# Side-chain replacements in a nanobody designed against an SCP2 domain

The target was an SCP2 domain-containing protein from a Deltaproteobacteria bacterium.

Target sequence: MKFNNAKEVFERMPESFDSEAAEGVNVVYQFNINDATPADYTVKIKDGALEVSAGVHENPTLNLSMSEENWLKLVEGKLNPAMAFMSGKIKAKGDLFVAQKFGTYFKLS

Starting nanobody, numbered sequentially rather than by an antibody scheme: QVQLQESGGGLVQAGGSLRLSCAVSGITFREVLMYWYRQAPGKQRELVAIILAEKMIYYADSAKGRFTISRDNTKNTVYLQMDNLKPEDTAVYYCNARDYDGDYWGQGTQVTVSS

This is the structural model for those sequences.
């Protein structure tokens, strides 16, 4: 399914979340979708539980910043993450290993 | 002080293999993107591979199917496994690390593939 905007992607994350894949995980992802409204989303994963909210977390494990267009391309599988980081389409600060694990907490069908 | 040290280069016959290593110190290794580049005499430096994390990898067309990039965060080291080497792979190979603050290069290691 395609998404219409960044907000929709974050709101629908619980629908695909895999709590078993996230057992023992304790991580905070901070997303800045710099041309969206709201632009800032916190995604917390702790011991198999998912928490998604608008706003800025004080001490995230990883900060990710990108345009709404690139966010949608990334979630739709139309953007190679390594190339996106190289080209500056995605900017990251923090633990890059944590970036890799994000998709593993969600069921693909 | 950030340091990148390549090793593992040398002379090898066509069809052979080499494994390059790049040891990184002076920065938080899990927060840097790691690259391999190469430069043959008289040519521009070209990208070979990128690794952000274990599965976030990109290979240039010249490297696909023959080269494998990997990283070991416990040893602060990135590797380039090069198989089925060809004379046109002859170059100085450089590792490169990028973080928010900087762009850091190693001194390079020579790879020479004889026919």
């Amino acid at each position: 399914m395609k998404f219409n905007n960044a907000k929709e992607v974050f709101e629908r994350m619980p629908e695909s979340f895999d709590s078993e894949a996230a057992e023992g995980v304790n991580v905070v992802y901070q997303f800045n979708i710099n041309d969206a409204t709201p632009a800032d989303y916190t995604v917390k994963i702790k011991d198999g539980a998912l928490e998604v909210s608008a706003g800025v977390h004080e001490n995230p494990t990883l900060n990710l910043s990108m345009s709404e267009e690139n966010w949608l391309k990334l979630v739709e599988g139309k953007l190679n993450p390594a190339m996106a980081f190289m080209s500056g389409k995605i900017k990251a600060k923090g633990d890059l290993f944590v970036a890799q694990k994000f998709g593993t907490y969600f069921k693909l069908s | 002080q950030v340091q990148l040290q390549e090793s593992g280069g040398g002379l090898v016959q066509a069809g052979g293999s080499l494994r390059l290593s790049c040891a990184v110190s002076g920065i938080t290794f899990r927060e840097v993107l790691m690259y391999w580049y190469r430069q043959a005499p008289g040519k521009q430096r070209e990208l070979v591979a990128i690794i952000l994390a274990e599965k976030m990898i990109y290979y240039a067309d010249s490297a696909k199917g023959r080269f494998t990039i990997s990283r070991d965060n416990t040893k602060n080291t990135v590797y380039l496994q090069m198989d089925n080497l060809k004379p046109e792979d002859t170059a100085v190979y450089y590792c490169n690390a990028r973080d928010y603050d900087g762009d850091y290069w190693g001194q390079g290691t020579q790879v020479t593939v004889s026919s």

All structures and outcomes here were computed, so each verdict reflects a predicted interface and not an assay.

## Tyr58 and Arg30

Grafting Tyr58→Met onto the template (the best design so far, here the starting nanobody) loosened its predicted grip on the target. Tyr58, in CDR2, had rested against Met83 in a target helix, and the mutant could not be placed with confidence. A flexible methionine may have been a poor substitute for the flat ring, which offers a broad surface to a neighbouring sulfur-containing side chain.

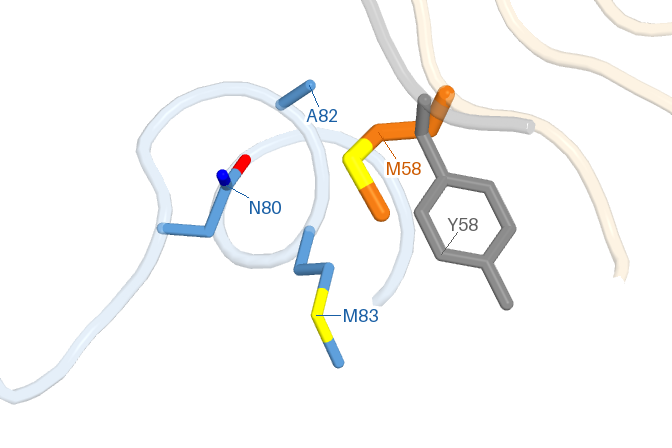
Tyr58→Met near target Asn80, Ala82 and Met83, with the old side chain gray, the new one orange and target residues blue. Dashes in these pictures mark polar contacts in a single prediction; a bond that most other predictions lack is treated as absent in the text.

When it came to Arg30→Val, in CDR1, predicted binding got worse. The arginine had formed a salt bridge with target Asp95 and lain against Phe97, while its backbone hydrogen-bonded to that of target Leu96. The mutant gave no reliable model of the complex, but valine has neither the charge nor the reach to preserve the salt bridge.

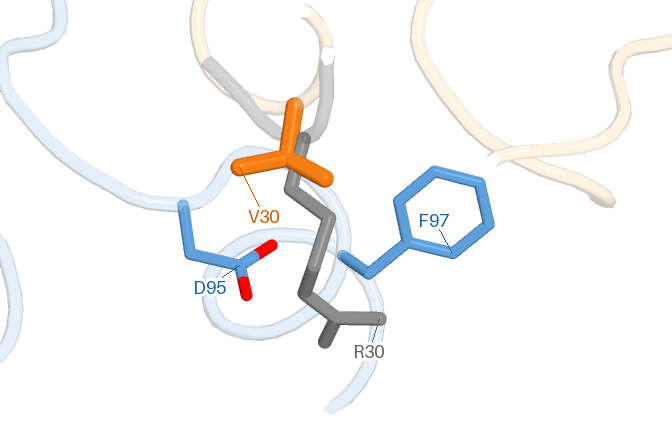
Arg30→Val beside target Asp95 and Phe97.

The computed change in binding for Arg30→Tyr was a decrease. Again the binding mode was uncertain. Tyrosine could in principle have stacked on target Phe97, but it could not balance the charge of Asp95. The two mutants together suggested that this site needed more than bulk, and the template kept its arginine.

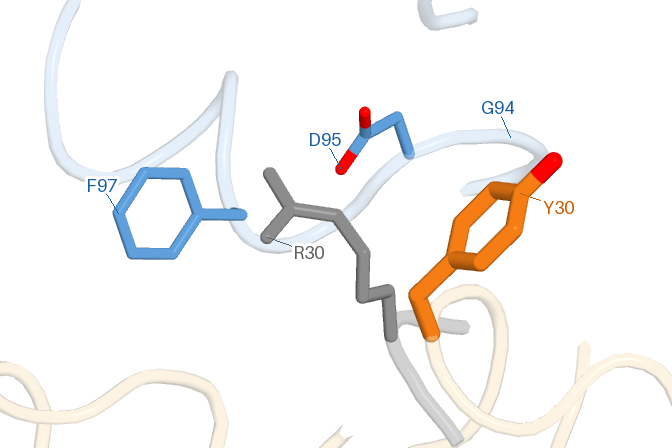
Arg30→Tyr with target Gly94, Asp95 and Phe97.

## CDR2 and CDR1 along the target helices

The paired replacements Ala53→Ile and Glu54→Leu were predicted to leave the nanobody binding far less tightly. In the template, these CDR2 residues both met target Gln100, Ala53 by direct contact and Glu54 through a backbone hydrogen bond. No dependable complex emerged for the mutant. Two bulky hydrophobic groups may have disturbed the loop, although this mutant alone could not apportion the loss.

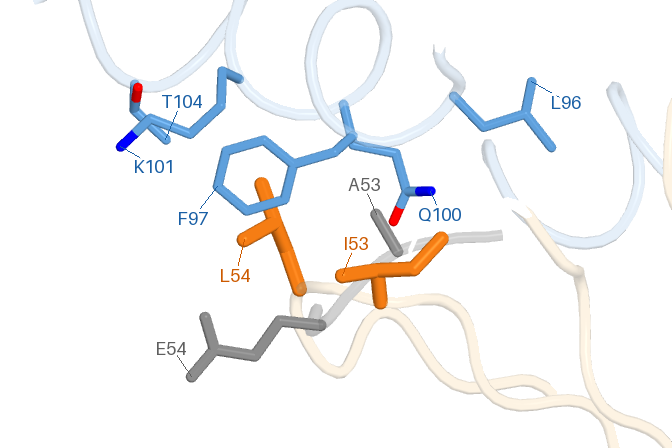
Ala53→Ile and Glu54→Leu near target Leu96, Phe97, Gln100 and Lys101.

Grafting Leu33→Trp onto the template left its modelled grip about the same. This CDR1 leucine had touched target Phe85 and Leu96, whereas tryptophan kept only Leu96. Elsewhere, nanobody Glu54 reached target Phe97, the Met56 backbone hydrogen-bonded to target Gln100, and Arg98 hydrogen-bonded to the backbone of target Met86. Gains and losses apparently cancelled, and the leucine was retained.

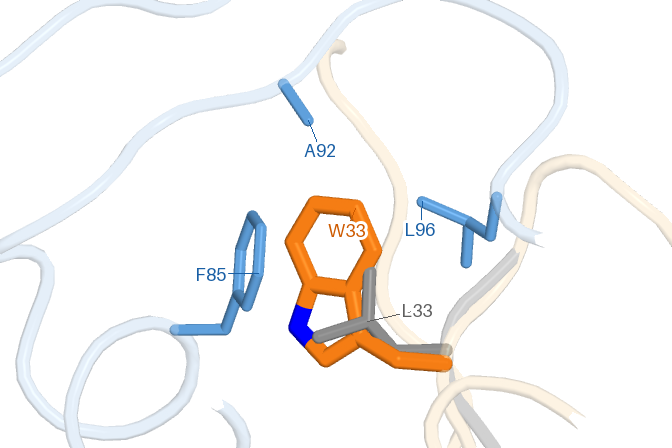
Leu33→Trp among target Phe85, Ala92 and Leu96.

With Ala53→Leu, computed binding got worse. The alanine had presented only a methyl group to target Gln100, and the leucine mutant had no well-defined position on the target. One plausible reading was that a larger side chain interfered with the close approach of CDR2 to that helix.

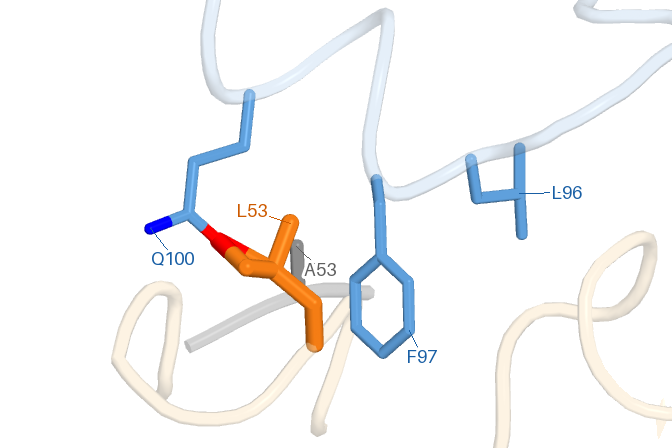
Ala53→Leu facing target Leu96, Phe97 and Gln100.

For Ile50→Asn, the predicted change was a large decrease in binding. Ile50, at the base of CDR2, had made a hydrophobic contact with target Met86. The mutant's contacts could not be assigned reliably, but an amide pressed against methionine would give up its hydrogen bonds to water with little in return.

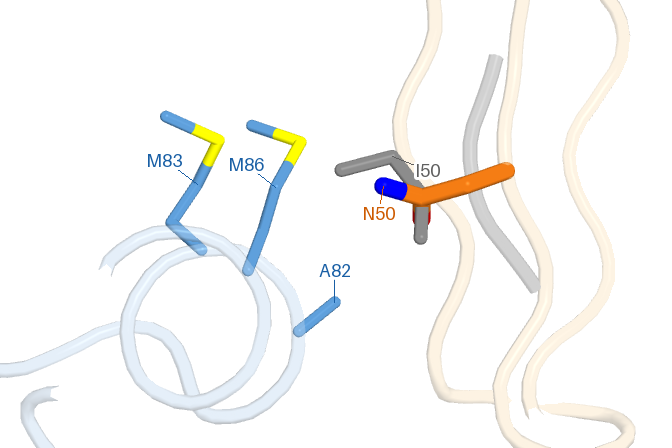
Ile50→Asn opposite target Ala82, Met83 and Met86.

By the prediction, Glu31→Leu left the nanobody binding much less tightly. The CDR1 glutamate had lain against Gly94 in a target loop, and the mutant yielded no trustworthy arrangement of the two proteins. Glycine offers leucine little hydrophobic surface, but the loss of this modest contact did not explain so large an effect.

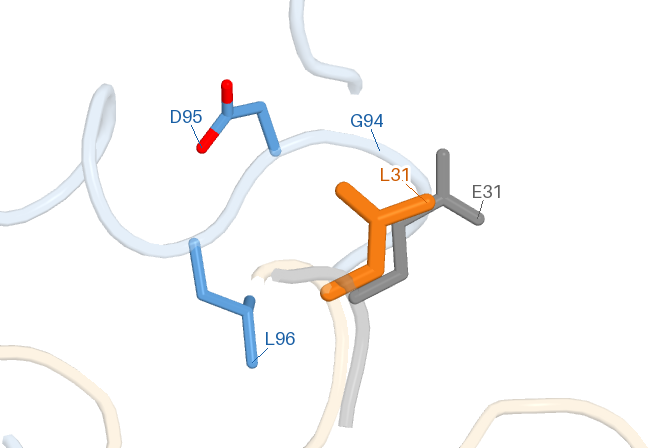
Glu31→Leu, laid onto the template's pose, near target Gly94, Asp95 and Leu96.

Introducing Val32→Leu into the template weakened its predicted hold. Val32, in CDR1, had only grazed target Leu96, and the longer side chain left the complex poorly defined. With so little direct contact at stake, the extra bulk may have acted by altering the shape of the loop.

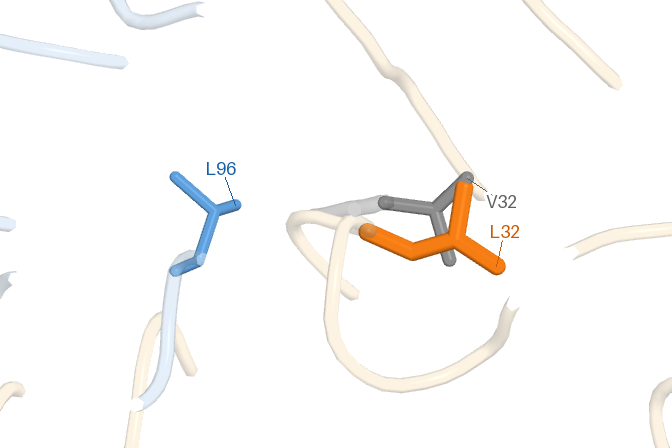
Val32→Leu next to target Leu96.

As for Lys55→Trp together with Met56→Phe, modelled binding got worse. Both positions lay in CDR2. Lys55 had touched target Gln100 and hydrogen-bonded to it through the backbone, while Met56 had fitted against target Pro81, Ala99 and Gln100. The double mutant could not be positioned with any certainty. Rigid rings may have suited this surface less well than flexible chains, but the two effects were not separated.

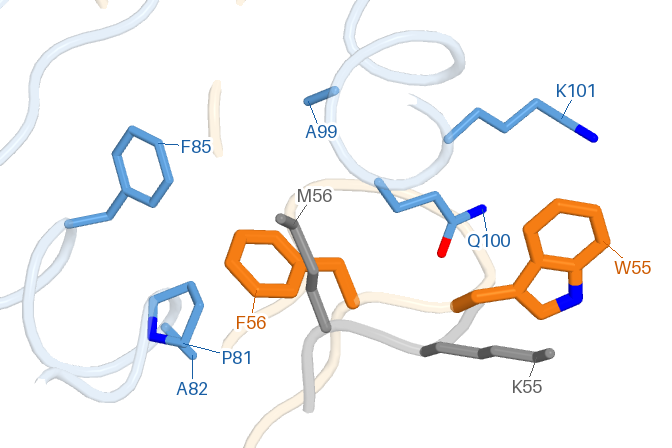
Lys55→Trp and Met56→Phe near target Pro81, Phe85, Ala99 and Gln100.

The predicted effect of Ala53→Ile alone was a decrease in binding. As with leucine, no convincing complex replaced the one in which alanine met target Gln100, again suggesting limited room. The loss was smaller than when Glu54→Leu accompanied it, which implied that the replacement at position 54 had added a cost of its own.

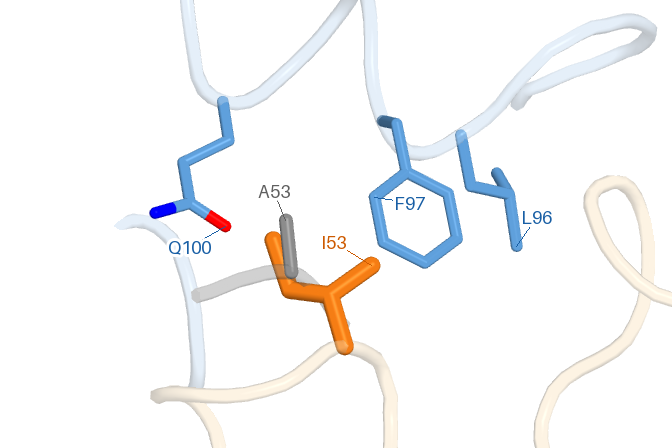
Ala53→Ile against target Leu96, Phe97 and Gln100.

The replacement Leu52→Val, in CDR2, was expected to leave the nanobody binding far more tightly. Leucine had touched only target Phe85, whereas the shorter valine touched Ala82, Phe85 and Leu96. Its neighbours also gained contacts: Ala53 with target Leu96, Glu54 with Phe97, and Met56 with Phe85. Removing one carbon seemed to let the whole loop settle closer to the hydrophobic faces of the helices. This mutant became the template.

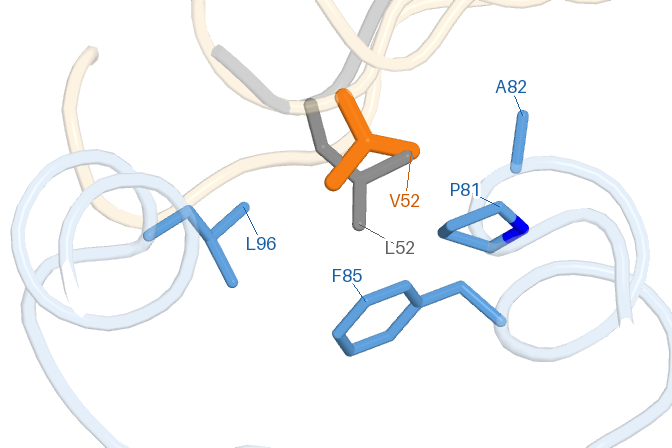
Leu52→Val among target Pro81, Ala82, Phe85 and Leu96.

## Around target Met86 and Lys93

Grafting Val32→Ala and Ile50→Val onto the new template improved its predicted grip. Nanobody residue 32 remained at the fringe of target Leu96. Ile50 had by now been touching target Ala82 and Met86, whereas Val50 only brushed Met86. Nanobody Met56 gained target Ala82 and Tyr58 gained Met86, while Val52 lost Ala82 and Leu96. The interface had evidently rearranged, though neither replacement could be credited from this comparison alone. Both were carried forward.

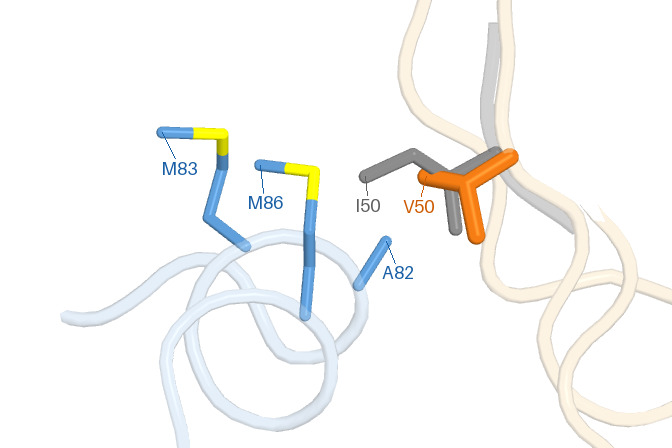
Ile50→Val, one of the two replacements, beside target Ala82, Met83 and Met86.

When it came to the reversion Val50→Ile, with Ala32 kept, predicted binding got worse. Isoleucine touched target Ala82, Met83 and Met86, and Val52 regained Leu96, but the contacts of nanobody Met56 with Ala82 and Tyr58 with Met86 disappeared. The larger residue may have improved its own packing at its neighbours' expense. This comparison isolated a benefit from Val50, which stayed in the template, and left the contribution of Ala32 unresolved.

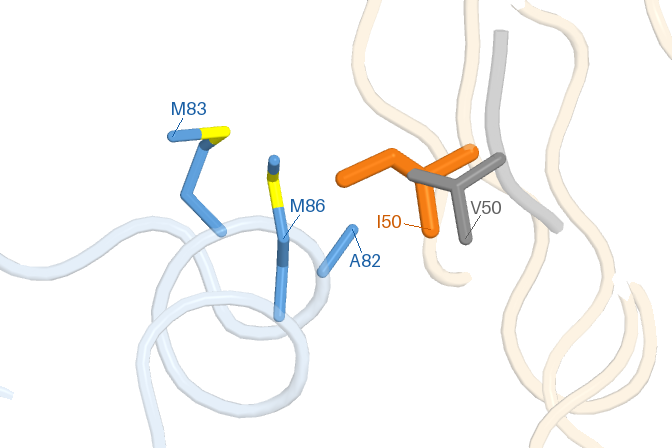
Val50→Ile with target Ala82, Met83 and Met86.

The modelled change for Tyr100→Arg, in CDR3, was a decrease in binding. Tyrosine had lain against Lys93 on a target strand. Arginine kept that contact but brought two positive charges together, a likely source of the penalty. Nanobody Val50 and Val52 gained hydrophobic contacts, while Leu33 lost target Leu96 and Tyr58 lost Met86. The tyrosine was kept.

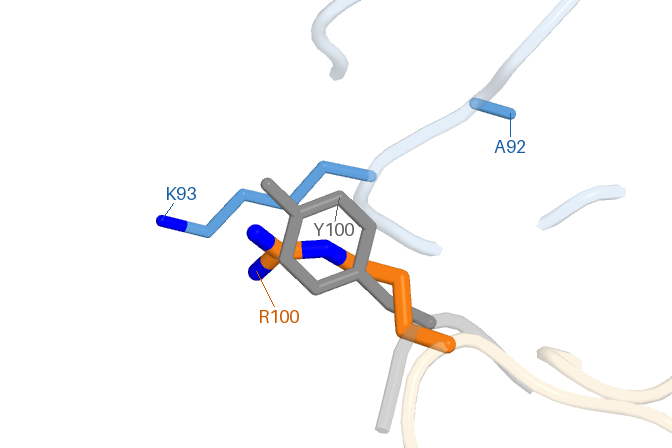
Tyr100→Arg near target Ala92 and Lys93.

According to the calculation, Tyr35→Ile, in CDR1, left the nanobody binding more tightly. Both side chains touched target Met86, so the differences lay around them. Framework Leu47 gained target Met83, and Val50 closed on Ala82 and Met86, while Leu33 lost target Leu96, Met56 lost Ala82, and Tyr58 lost Met86. A compact aliphatic residue may have let the target's methionines sit more snugly against the nanobody. The mutant was adopted as the template.

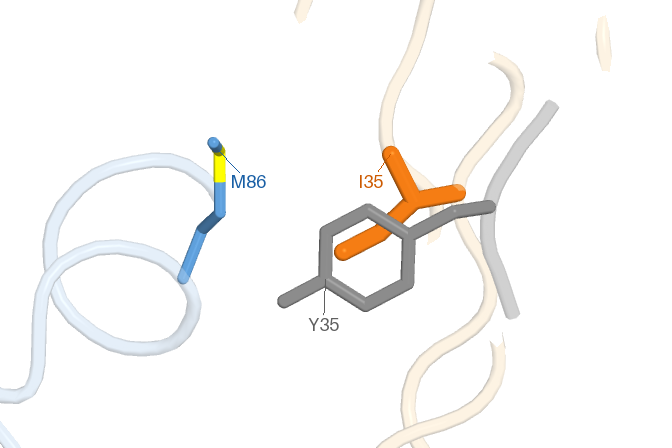
Tyr35→Ile beside target Met86.

## Contacts with target Phe85, Lys93 and Phe97

Placing Leu33→Phe on this template left its predicted grip essentially unchanged. Leucine had touched only target Phe85, and phenylalanine added Met86 and Leu96. As with tryptophan earlier, the site accepted an aromatic ring without rewarding it, showing that wider contact need not improve the prediction. Leu33 remained.

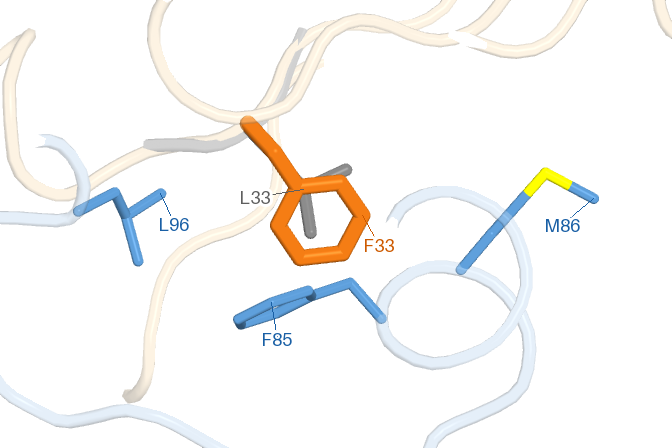
Leu33→Phe among target Phe85, Met86 and Leu96.

For the nanobody's Tyr100→Ser, computed binding stayed about where it was. Serine still touched target Lys93, so the ring appeared dispensable. Read alongside the arginine mutant, this suggested that avoiding positive charge mattered more here than size. The template was unchanged.

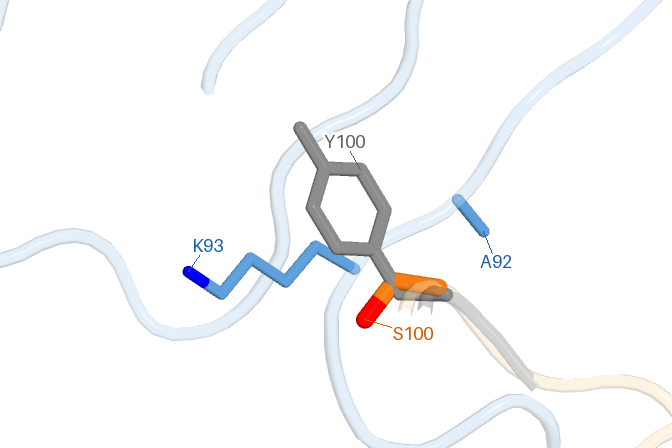
Tyr100→Ser near target Ala92 and Lys93.

The predicted change in binding for Ala53→Tyr was a decrease. Tyrosine touched the same target residues as alanine, namely Leu96, Phe97 and Gln100. However, nanobody Arg30 and Glu54 both lost target Phe97, and Leu47 lost Met86. The ring may have pushed its neighbours away from the target, consistent with the losses for leucine and isoleucine at this position. It was not carried forward.

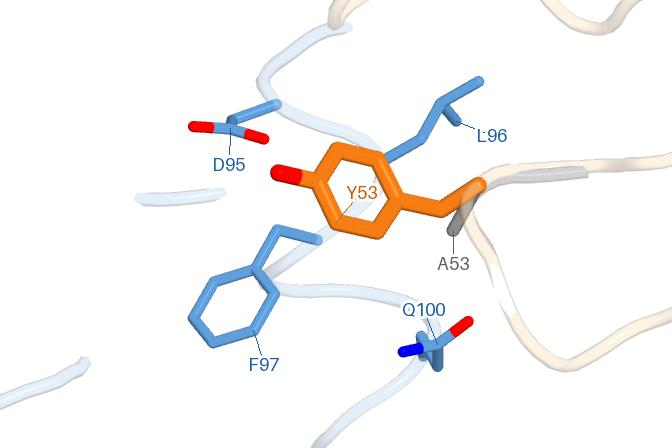
Ala53→Tyr with target Asp95, Leu96, Phe97 and Gln100.

## The resulting nanobody and what the target favors

The best design carried Val32→Ala, Tyr35→Ile, Ile50→Val and Leu52→Val, each a move to a smaller side chain. It was predicted to bind far better than the starting nanobody, with a confidently modelled interface.

Final sequence: QVQLQESGGGLVQAGGSLRLSCAVSGITFREALMIWYRQAPGKQRELVAVIVAEKMIYYADSAKGRFTISRDNTKNTVYLQMDNLKPEDTAVYYCNARDYDGDYWGQGTQVTVSS

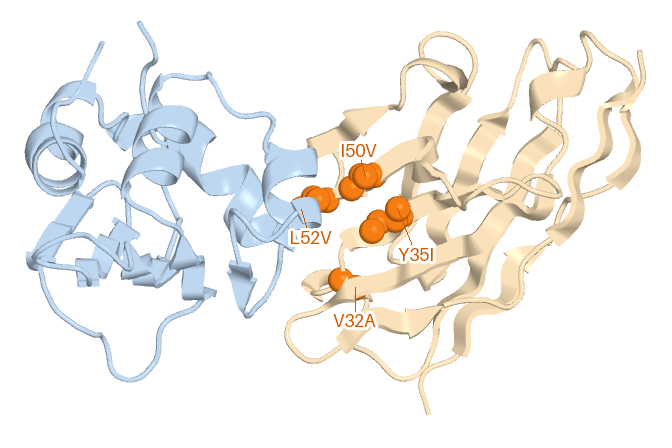
The whole final complex, with the target pale blue, the nanobody pale orange and the side chains that differ from the start as orange spheres.

The predictions favored compact hydrophobic side chains against the helical patch formed by target Ala82, Met83, Phe85, Met86 and Leu96. Nanobody Val52 gave the largest gain, and Val50 and Ile35 also helped. Leu47 and Tyr58 covered target Met83, with tyrosine preferred to methionine at 58. Position 33 accepted leucine, phenylalanine or tryptophan.

Around this patch, they favored Arg30 opposite target Asp95, glutamate over leucine at 31, and a small residue at 53. The nanobody's Glu54, Lys55 and Met56 were best left in place along the helix bearing target Phe97 and Gln100, where the first two made backbone hydrogen bonds. Either tyrosine or serine served opposite target Lys93.

The changes to avoid, on these predictions, were a polar amide at nanobody position 50, a positive charge facing target Lys93, removal of the Arg30 charge, added bulk at 32 or 53, and paired aromatic rings at 55 and 56.